# Fitting an antibody Fv to an acidic edge of a cupin protein

The site on this cupin domain-containing protein from Campylobacterales posed a mixed chemical problem. Its strands and neighboring loops set hydrophobic side chains among carboxylates, so a binder had to cover the greasy patches without burying an acid unpartnered. All structures and binding effects described here were computed, and none was measured.

Target sequence: MNIFENLNIPKVGENFEALYEKDGILIERIISSDTPDIKEYSQPYDEWLVLLKGEATLEINHEMILLEVGDTKLIKKDTPHKVISTKKGTIWLCIHLKNR

Starting Fv: VH: QVQLLESGGKLVKPGGSLRLSCAASGFKFRHFPDIWIRQAPGKGLEWISYIGDGSDYAIYADSLMGRFTISRDNAKNSLYLQMNSLRTEDTAVYYCARRALRSIRHPNSKTGEMHWGQGTLVTVSS VL: DIVMTQSPLSLPVTPGEPASISCRSSQSLLNLFGNNSVEWYLQKPGQSPQLLIYLASNRFSGVPDRFSGSGSGTDFTLKISRVEAEDAGVYYCMQALHTRLTFGGGTKVEIK

Predicted complex (target, then binder):
Amino acid sequence: MNIFENLNIPKVGENFEALYEKDGILIERIISSDTPDIKEYSQPYDEWLVLLKGEATLEINHEMILLEVGDTKLIKKDTPHKVISTKKGTIWLCIHLKNR
Amino acid sequence: QVQLLESGGKLVKPGGSLRLSCAASGFKFRHFPDIWIRQAPGKGLEWISYIGDGSDYAIYADSLMGRFTISRDNAKNSLYLQMNSLRTEDTAVYYCARRALRSIRHPNSKTGEMHWGQGTLVTVSS
Amino acid sequence: DIVMTQSPLSLPVTPGEPASISCRSSQSLLNLFGNNSVEWYLQKPGQSPQLLIYLASNRFSGVPDRFSGSGSGTDFTLKISRVEAEDAGVYYCMQALHTRLTFGGGTKVEIK
């Protein structure tokens, strides 16, 4: 599988695709439209992400942060966060660490 | 190099409506979130509204009670504040401001800079 | 919202003497990058606020080195080592941690 191929860019929000799930680790590819679903997320586990293509603005615990290609971020468990803006076709790789 | 200029402030009767404009120039290379801040005569500074860099996210101070709407037109590089049901306590100088987003690559240099307009006076009086 | 409590409200100062302004926040202002997201502004009569200090301790470009900022967590201080006549005006602290920006009540610095 090539992470940059077979993209399904949604018209609104984000498309989530599980790439690997075993032993409490979930690895997802996320593909964003230019109209992100501005929802608050808060997971009971840590999430690590990297932005592979495009750009995005996140609100993490009420703070705004711009992510560019190659940027990584660890979102600690129980941390409220939202996707505020994305460039159409932005690709994220997210690793969920559910056994932490 | 970034310049912001507010316009539209005037005397309005209570219950009236008014739209403020903020023209931006010297735009360099990125979308910025935009902010309205006001200052009543002899009083301190009060944040009133924020619009995100994608223009899909807008938030307001609770004190506005839903009476104001922030918007912008990226093609004209202009920011707006629609004010309805105006009250005497809305009398203030209104500033637009533009603030750089913090990023992992530039955590220090861009976040210490907020560009302010010169202000426009709104007077709400009978 | 984060409450910013600023003191004193009025600060008469003799030229050449030091000045100190305190600002306390209702919660920690440490941001995602490990910096304290506090800014200090000076507003002269009839003007927009001018940035002096960002991230609690960094002087903005063109600001004289007689201005310094310090503090961490919830307690922050702006100091002017030797006050000059041009330093008169109202000083504000502001938290920039949250998008809902909040300001201190202001400190009027008067030259005596």

Numbering runs sequentially along each chain. Antibody residues carry HC or LC for heavy or light chain, and unprefixed residues belong to the target.

In the starting model, HC CDR3 ran along M64 to D71, HC CDR2 lay near T57, E59 and I84, and the light chain covered I60 to I65. Each mutant was made from and compared with the template, the best design up to that point, beginning with this Fv.

## LC N31K and LC H98Q

With LC N31K and LC H98Q, predicted binding was much weaker. LC N31 had only grazed E63, while LC H98 had rested against H62. The mutant could not be placed reliably, so its contacts were unknown. Losing the ring beside H62 may have outweighed any attraction between lysine and this acidic surface.

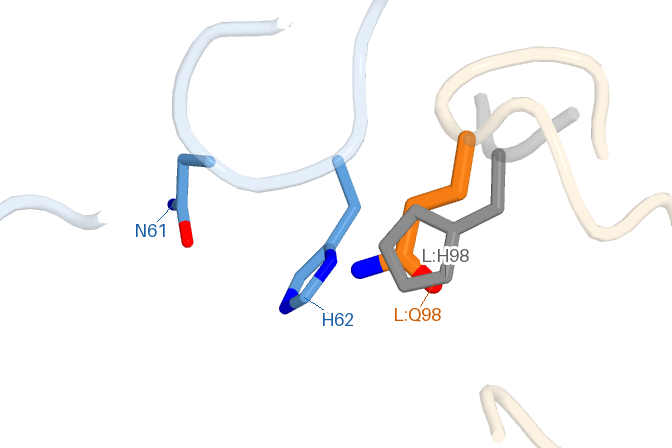
LC H98Q near target N61 and H62, with the old side chain gray, the new one orange and target residues blue, as in all close-ups. Each close-up shows one of several predicted models, with close polar atoms joined by dashes; the description keeps to bonds found in a majority of the models.

## HC R30A and HC I104M

HC R30A with HC I104M left predicted binding about the same. Position HC 30 made no lasting contact in either form. Methionine at HC 104 gave up the isoleucine's contacts with I65 and L67, stayed against D71 and formed a main-chain hydrogen bond with L66, while HC S103 gained a hydrogen bond to E68. These gains and losses may have balanced, and the template was kept.

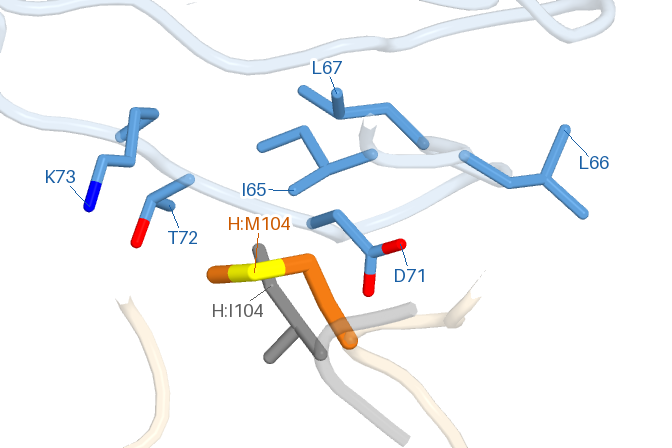
HC I104M with target I65, L66, L67 and D71.

## HC L101A and LC L32I

Combining HC L101A and LC L32I was computed to be highly unfavorable. HC L101 had covered T57, M64 and L66, and LC L32 had lain against I60 and E63, its backbone hydrogen-bonded to E63. No dependable complex emerged. Alanine probably left the hydrophobic patch underfilled, although the branching of isoleucine could also have disturbed LC CDR1.

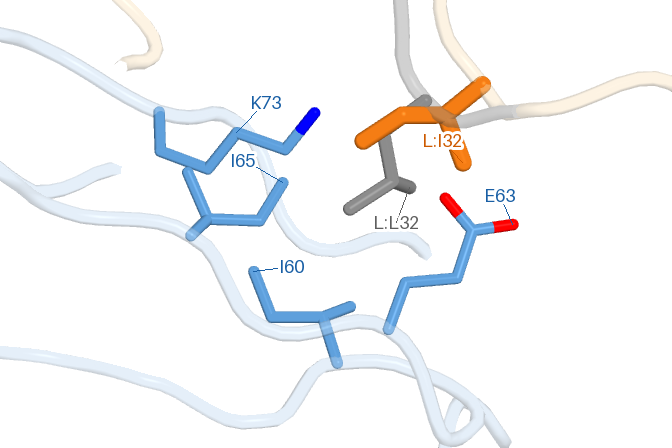
LC L32I with target I60, E63 and I65.

## HC R102Y and HC S103F

Predicted binding fell sharply with HC R102Y and HC S103F. Yet HC 102 kept its main-chain hydrogen bond with L66, and phenylalanine touched L66 as serine had. The contacts did not explain the loss, though adjacent aromatic rings might have strained the loop.

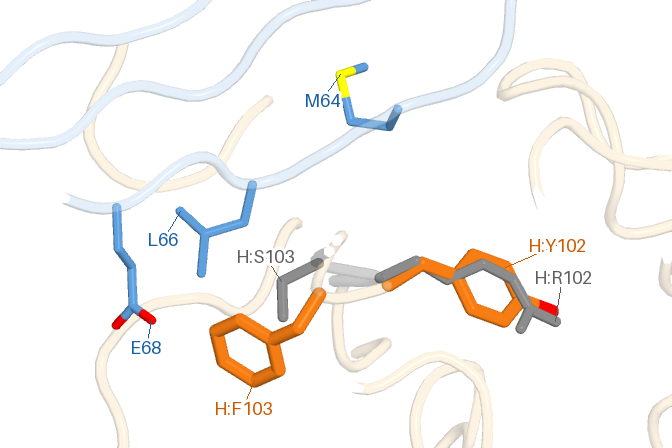
HC R102Y and HC S103F beside target M64, L66 and E68.

## HC D53P and LC L32R

The mutant carrying HC D53P and LC L32R had far weaker predicted binding. HC D53 had hydrogen-bonded to T57 and S85, which a proline side chain cannot do, and arginine put a charge where LC L32 had met I60. Either could have been responsible, and the model was too uncertain to show new contacts.

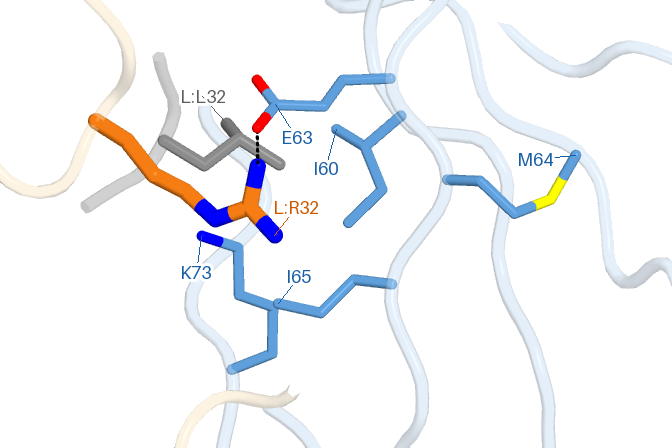
LC L32R near target I60, E63 and I65.

## HC L101I and LC L97V

HC L101I together with LC L97V made predicted binding stronger. Isoleucine kept the leucine's contacts with T57, M64 and L66 and added I65, whereas valine at LC 97 drew back from E63, only brushing it and H62. Nearby, HC I104 gained a main-chain hydrogen bond with L66, LC L32 reached I65 and HC Y57 settled against E59, although LC T99 left M64.

A closer fit along the strand was a plausible reason, but neither substitution was tested alone. Both were carried forward in the new template.

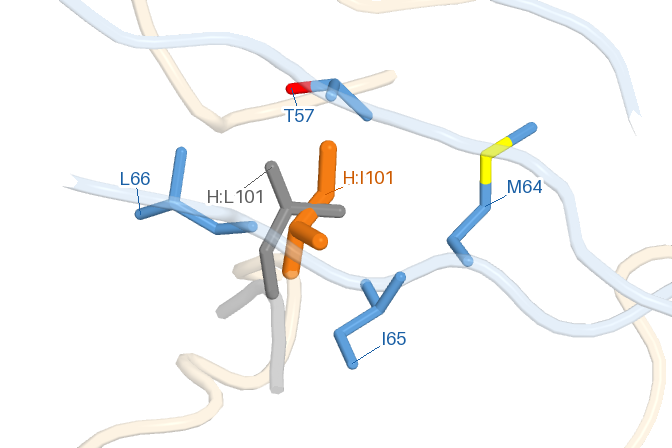
HC L101I against target T57, M64, I65 and L66.

## HC R105I and LC F33Y

The pairing of HC R105I with LC F33Y was computed to be strongly unfavorable. HC R105 had formed salt bridges with E68 and D71 and a hydrogen bond to the V69 backbone; isoleucine merely leaned on D71. Since tyrosine at LC 33 preserved the contact with I65, leaving those acids without a positive partner seemed the likelier cause.

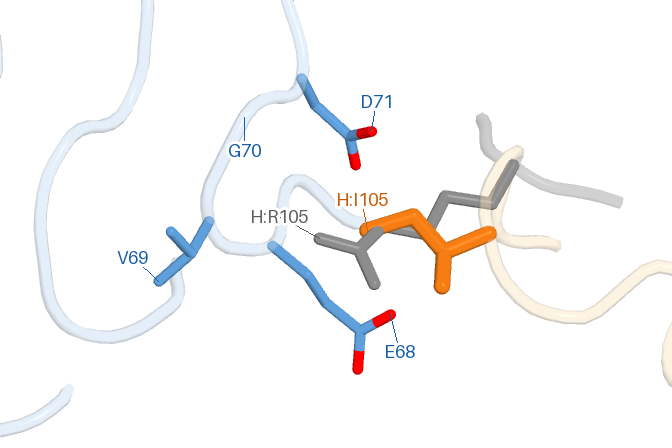
HC R105I near target E68, V69 and D71.

## HC R30Y and HC H31F

Predicted binding was weaker with HC R30Y and HC H31F. In this template HC R30 formed a salt bridge with E55, and HC H31 hydrogen-bonded to the same acid. Tyrosine made no persistent contact, and phenylalanine stayed against E55 and L66 without the hydrogen bond. A carboxylate facing a nonpolar ring was probably a poor exchange.

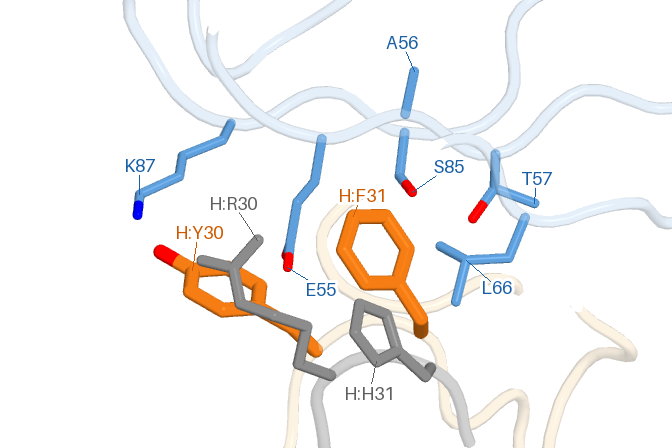
HC H31F and HC R30Y near target E55, T57 and L66.

## HC Y57D and HC R102N

HC Y57D plus HC R102N also weakened predicted binding. The tyrosine had spanned I38, E59, M64 and I84 and hydrogen-bonded to E59, but aspartate reached only I84. HC D53 lost its bonds to T57 and S85, and HC I101 left T57. Asparagine at HC 102 retained the backbone link to L66, so suspicion fell mainly on replacing a broad ring with a short acid near E59.

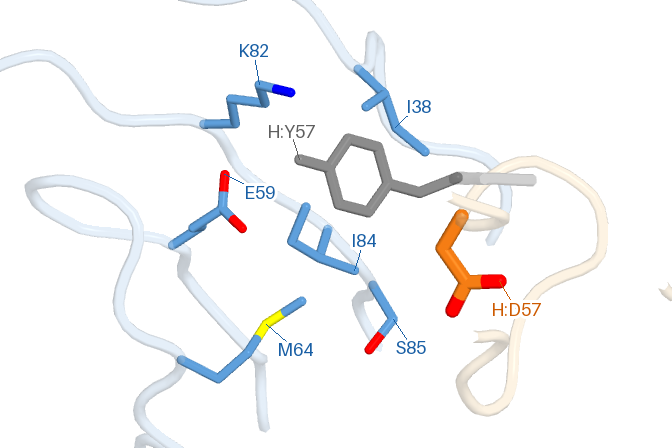
HC Y57D among target I38, E59, M64 and I84.

## HC I101L and LC L32A

Reverting with HC I101L while adding LC L32A was computed to be unfavorable. Leucine at HC 101 no longer reached I65. Alanine at LC 32 kept the backbone hydrogen bond to E63 but lost the side-chain packing with I60, E63 and I65. HC I104 also left I65, suggesting that uncovering this residue was costly, although the HC D53 bond to T57 disappeared too.

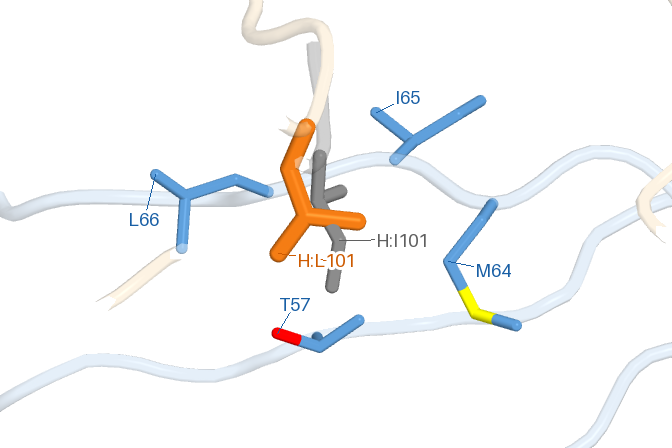
HC I101L with target T57, M64, I65 and L66.

## HC R102M and HC S103I

With HC R102M and HC S103I, predicted binding became much weaker. In the template, HC R102 paired with the L66 backbone, and HC S103 touched L66 and hydrogen-bonded to E68. The mutant had no trustworthy pose. Isoleucine could not supply the hydroxyl, and every substitution tried at HC 102 removed a positive charge near an acidic surface, which may have contributed.

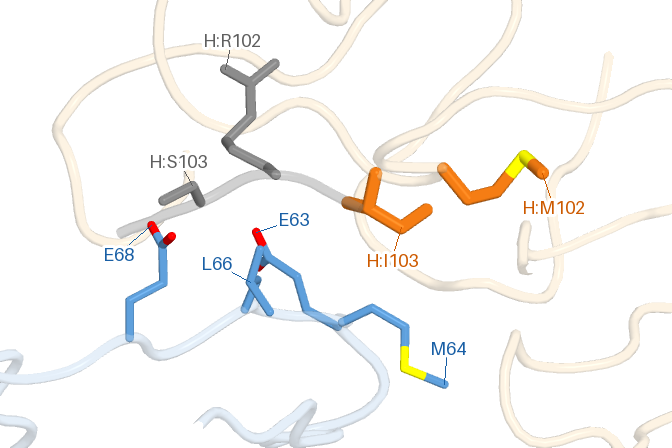
HC R102M and HC S103I, laid onto the template's pose, near target M64, L66 and E68.

## HC H31M and HC Y50V

Introducing HC H31M and HC Y50V gave weaker predicted binding. Methionine lost the histidine's hydrogen bond to E55 and only skimmed E55 and L66, while valine fell short of M64, which HC Y50 had touched. HC P33 now met M64, apparently without compensating, and the backbone bond between HC I104 and L66 was lost.

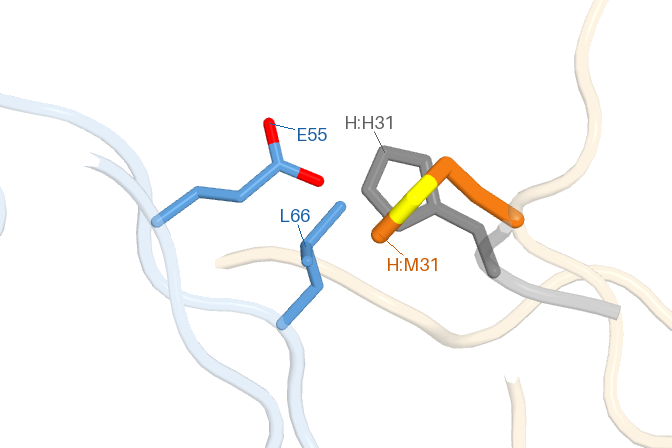
HC H31M beside target E55 and L66.

## HC D53N and LC T99S

HC D53N with LC T99S was computed to be very unfavorable. Asparagine kept the hydrogen bond to T57 but not that to S85. Serine preserved the threonine's bond to E59 and its main-chain pairing with H62, but lost a further bond to the H62 backbone. HC I104 again lost its link to L66. These modest changes only partly accounted for so large a drop.

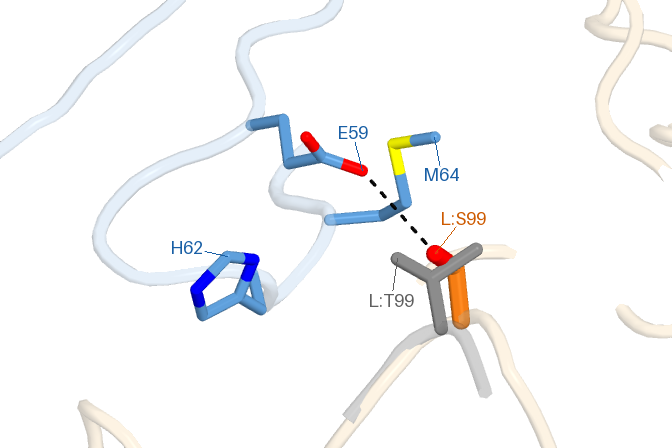
LC T99S with target E59, H62 and M64.

## HC D53N and HC D56Y

Predicted binding weakened when HC D53N was paired with HC D56Y. This time asparagine held S85 and released T57, so in neither mutant did it bridge them as aspartate had. Position HC 56 stayed peripheral, brushing D34 and I38 instead of T35 and I38. The HC R30 salt bridge with E55 and the HC I104 bond to L66 also disappeared.

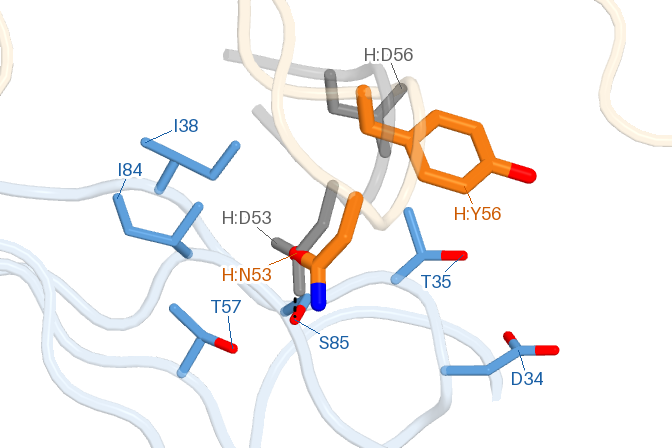
HC D53N and HC D56Y near target D34, I38, T57 and S85.

## HC H31N and LC T99S

The combination of HC H31N and LC T99S was computed to be unfavorable. Asparagine still hydrogen-bonded to E55 and touched L66, but no longer lay against E55. Serine again lost the additional bond to the H62 backbone. The threonine methyl may help orient its hydroxyl, though the partner substitution could equally have mattered.

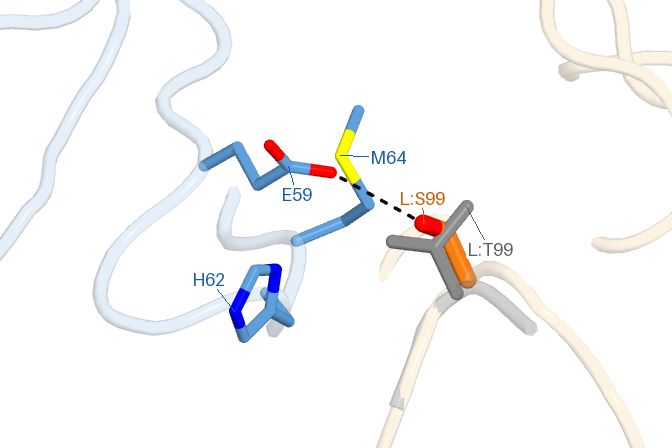
LC T99S beside target E59, H62 and M64.

## HC P33L and HC I104R

Predicted binding was stronger with HC P33L and HC I104R. Leucine at HC 33 lightly touched M64, where proline had made no lasting contact. Arginine at HC 104 gave up I65, L67 and the backbone bond with L66, but formed a salt bridge with D71. HC R105 released D71 and V69 while keeping E68, so each acid now had its own arginine.

Elsewhere, HC Y50 gained a hydrogen bond to E59, HC Y57 gained one to K82 and LC T99 returned to M64, while HC D53 lost its bond to T57. Better charge pairing, a resettled HC CDR2 or both could explain the gain. This mutant became the template.

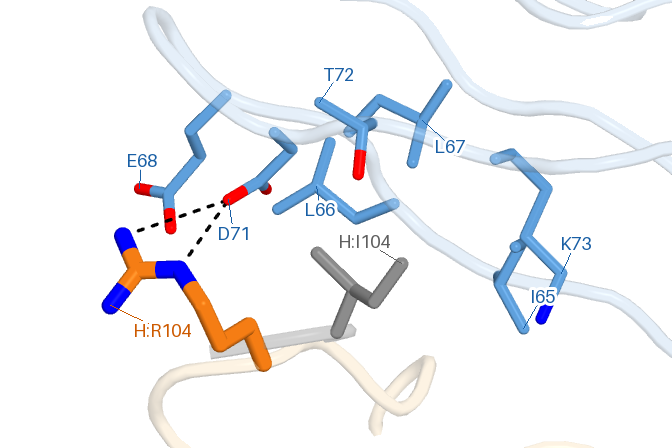
HC I104R with target I65, L66, L67, E68 and D71.

## HC G52E and HC M114V

HC G52E and HC M114V together made predicted binding far weaker. Neither position had been in regular contact with the target. The Fv adopted a different pose, in which the glutamate formed a salt bridge with K98 and the valine remained uninvolved. The original arrangement may have lacked room for a side chain at HC 52, or depended on internal support from HC M114.

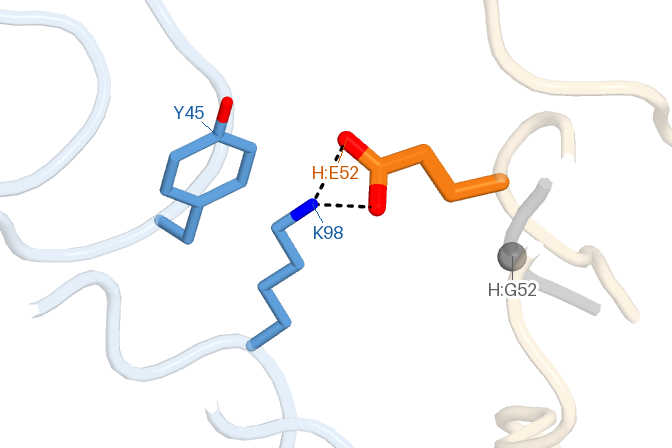
HC G52E near target Y45 and K98, with the old binder laid onto the new pose.

## HC R30K and HC G54K

Predicted binding was essentially unchanged by HC R30K and HC G54K. Lysine at HC 30 lost the salt bridge with E55, and lysine at HC 54 just reached S85, T86 and K87, which glycine had not contacted. The salt bridge therefore seemed dispensable, unless the second lysine offset its loss. The template was retained.

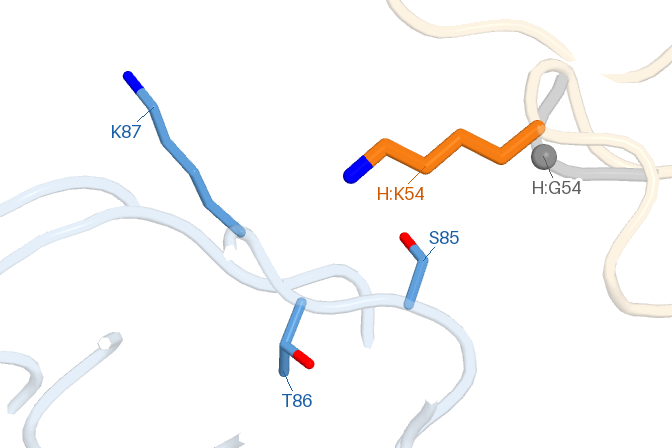
HC G54K near target S85, T86 and K87.

## The final Fv and what the target wants

The best design carried HC P33L, HC L101I, HC I104R and LC L97V. Its predicted binding was stronger than that of the starting Fv, and its interface was modelled with confidence.

Final Fv: VH: QVQLLESGGKLVKPGGSLRLSCAASGFKFRHFLDIWIRQAPGKGLEWISYIGDGSDYAIYADSLMGRFTISRDNAKNSLYLQMNSLRTEDTAVYYCARRAIRSRRHPNSKTGEMHWGQGTLVTVSS VL: DIVMTQSPLSLPVTPGEPASISCRSSQSLLNLFGNNSVEWYLQKPGQSPQLLIYLASNRFSGVPDRFSGSGSGTDFTLKISRVEAEDAGVYYCMQAVHTRLTFGGGTKVEIK

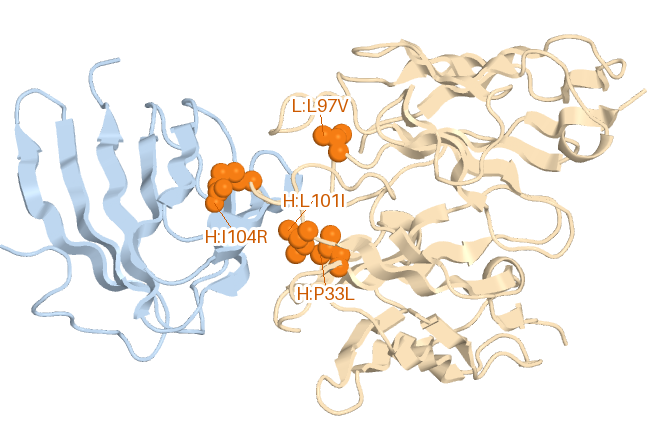
The final complex, with the target pale blue, the binder pale orange and side chains that differ from the start as orange spheres.

Because substitutions came in pairs, individual preferences remained inferences. The predictions favored hydrophobic cover over M64, I65 and L66, supplied by isoleucine at HC 101, leucine at LC 32 and phenylalanine at LC 33, with tyrosine at HC 57 extending to I38 and I84. Main-chain hydrogen bonds from HC R102 to L66, LC L32 to E63 and LC T99 to H62 held the Fv along this edge, with LC H98 resting on H62.

Around that core, the models favored a partner for each acid: arginines at HC 104 and HC 105 for D71 and E68, histidine at HC 31 for E55, and the hydroxyls of HC Y50, HC Y57 and LC T99 for E59. They also favored keeping aspartate at HC 53, although its hydrogen bonds varied between templates. They argued against shrinking the hydrophobic anchors, swapping the acids' partners at HC 31 or HC 105 for nonpolar residues, putting large hydrophobic pairs at HC 102 and HC 103, and possibly adding an acid at HC 52.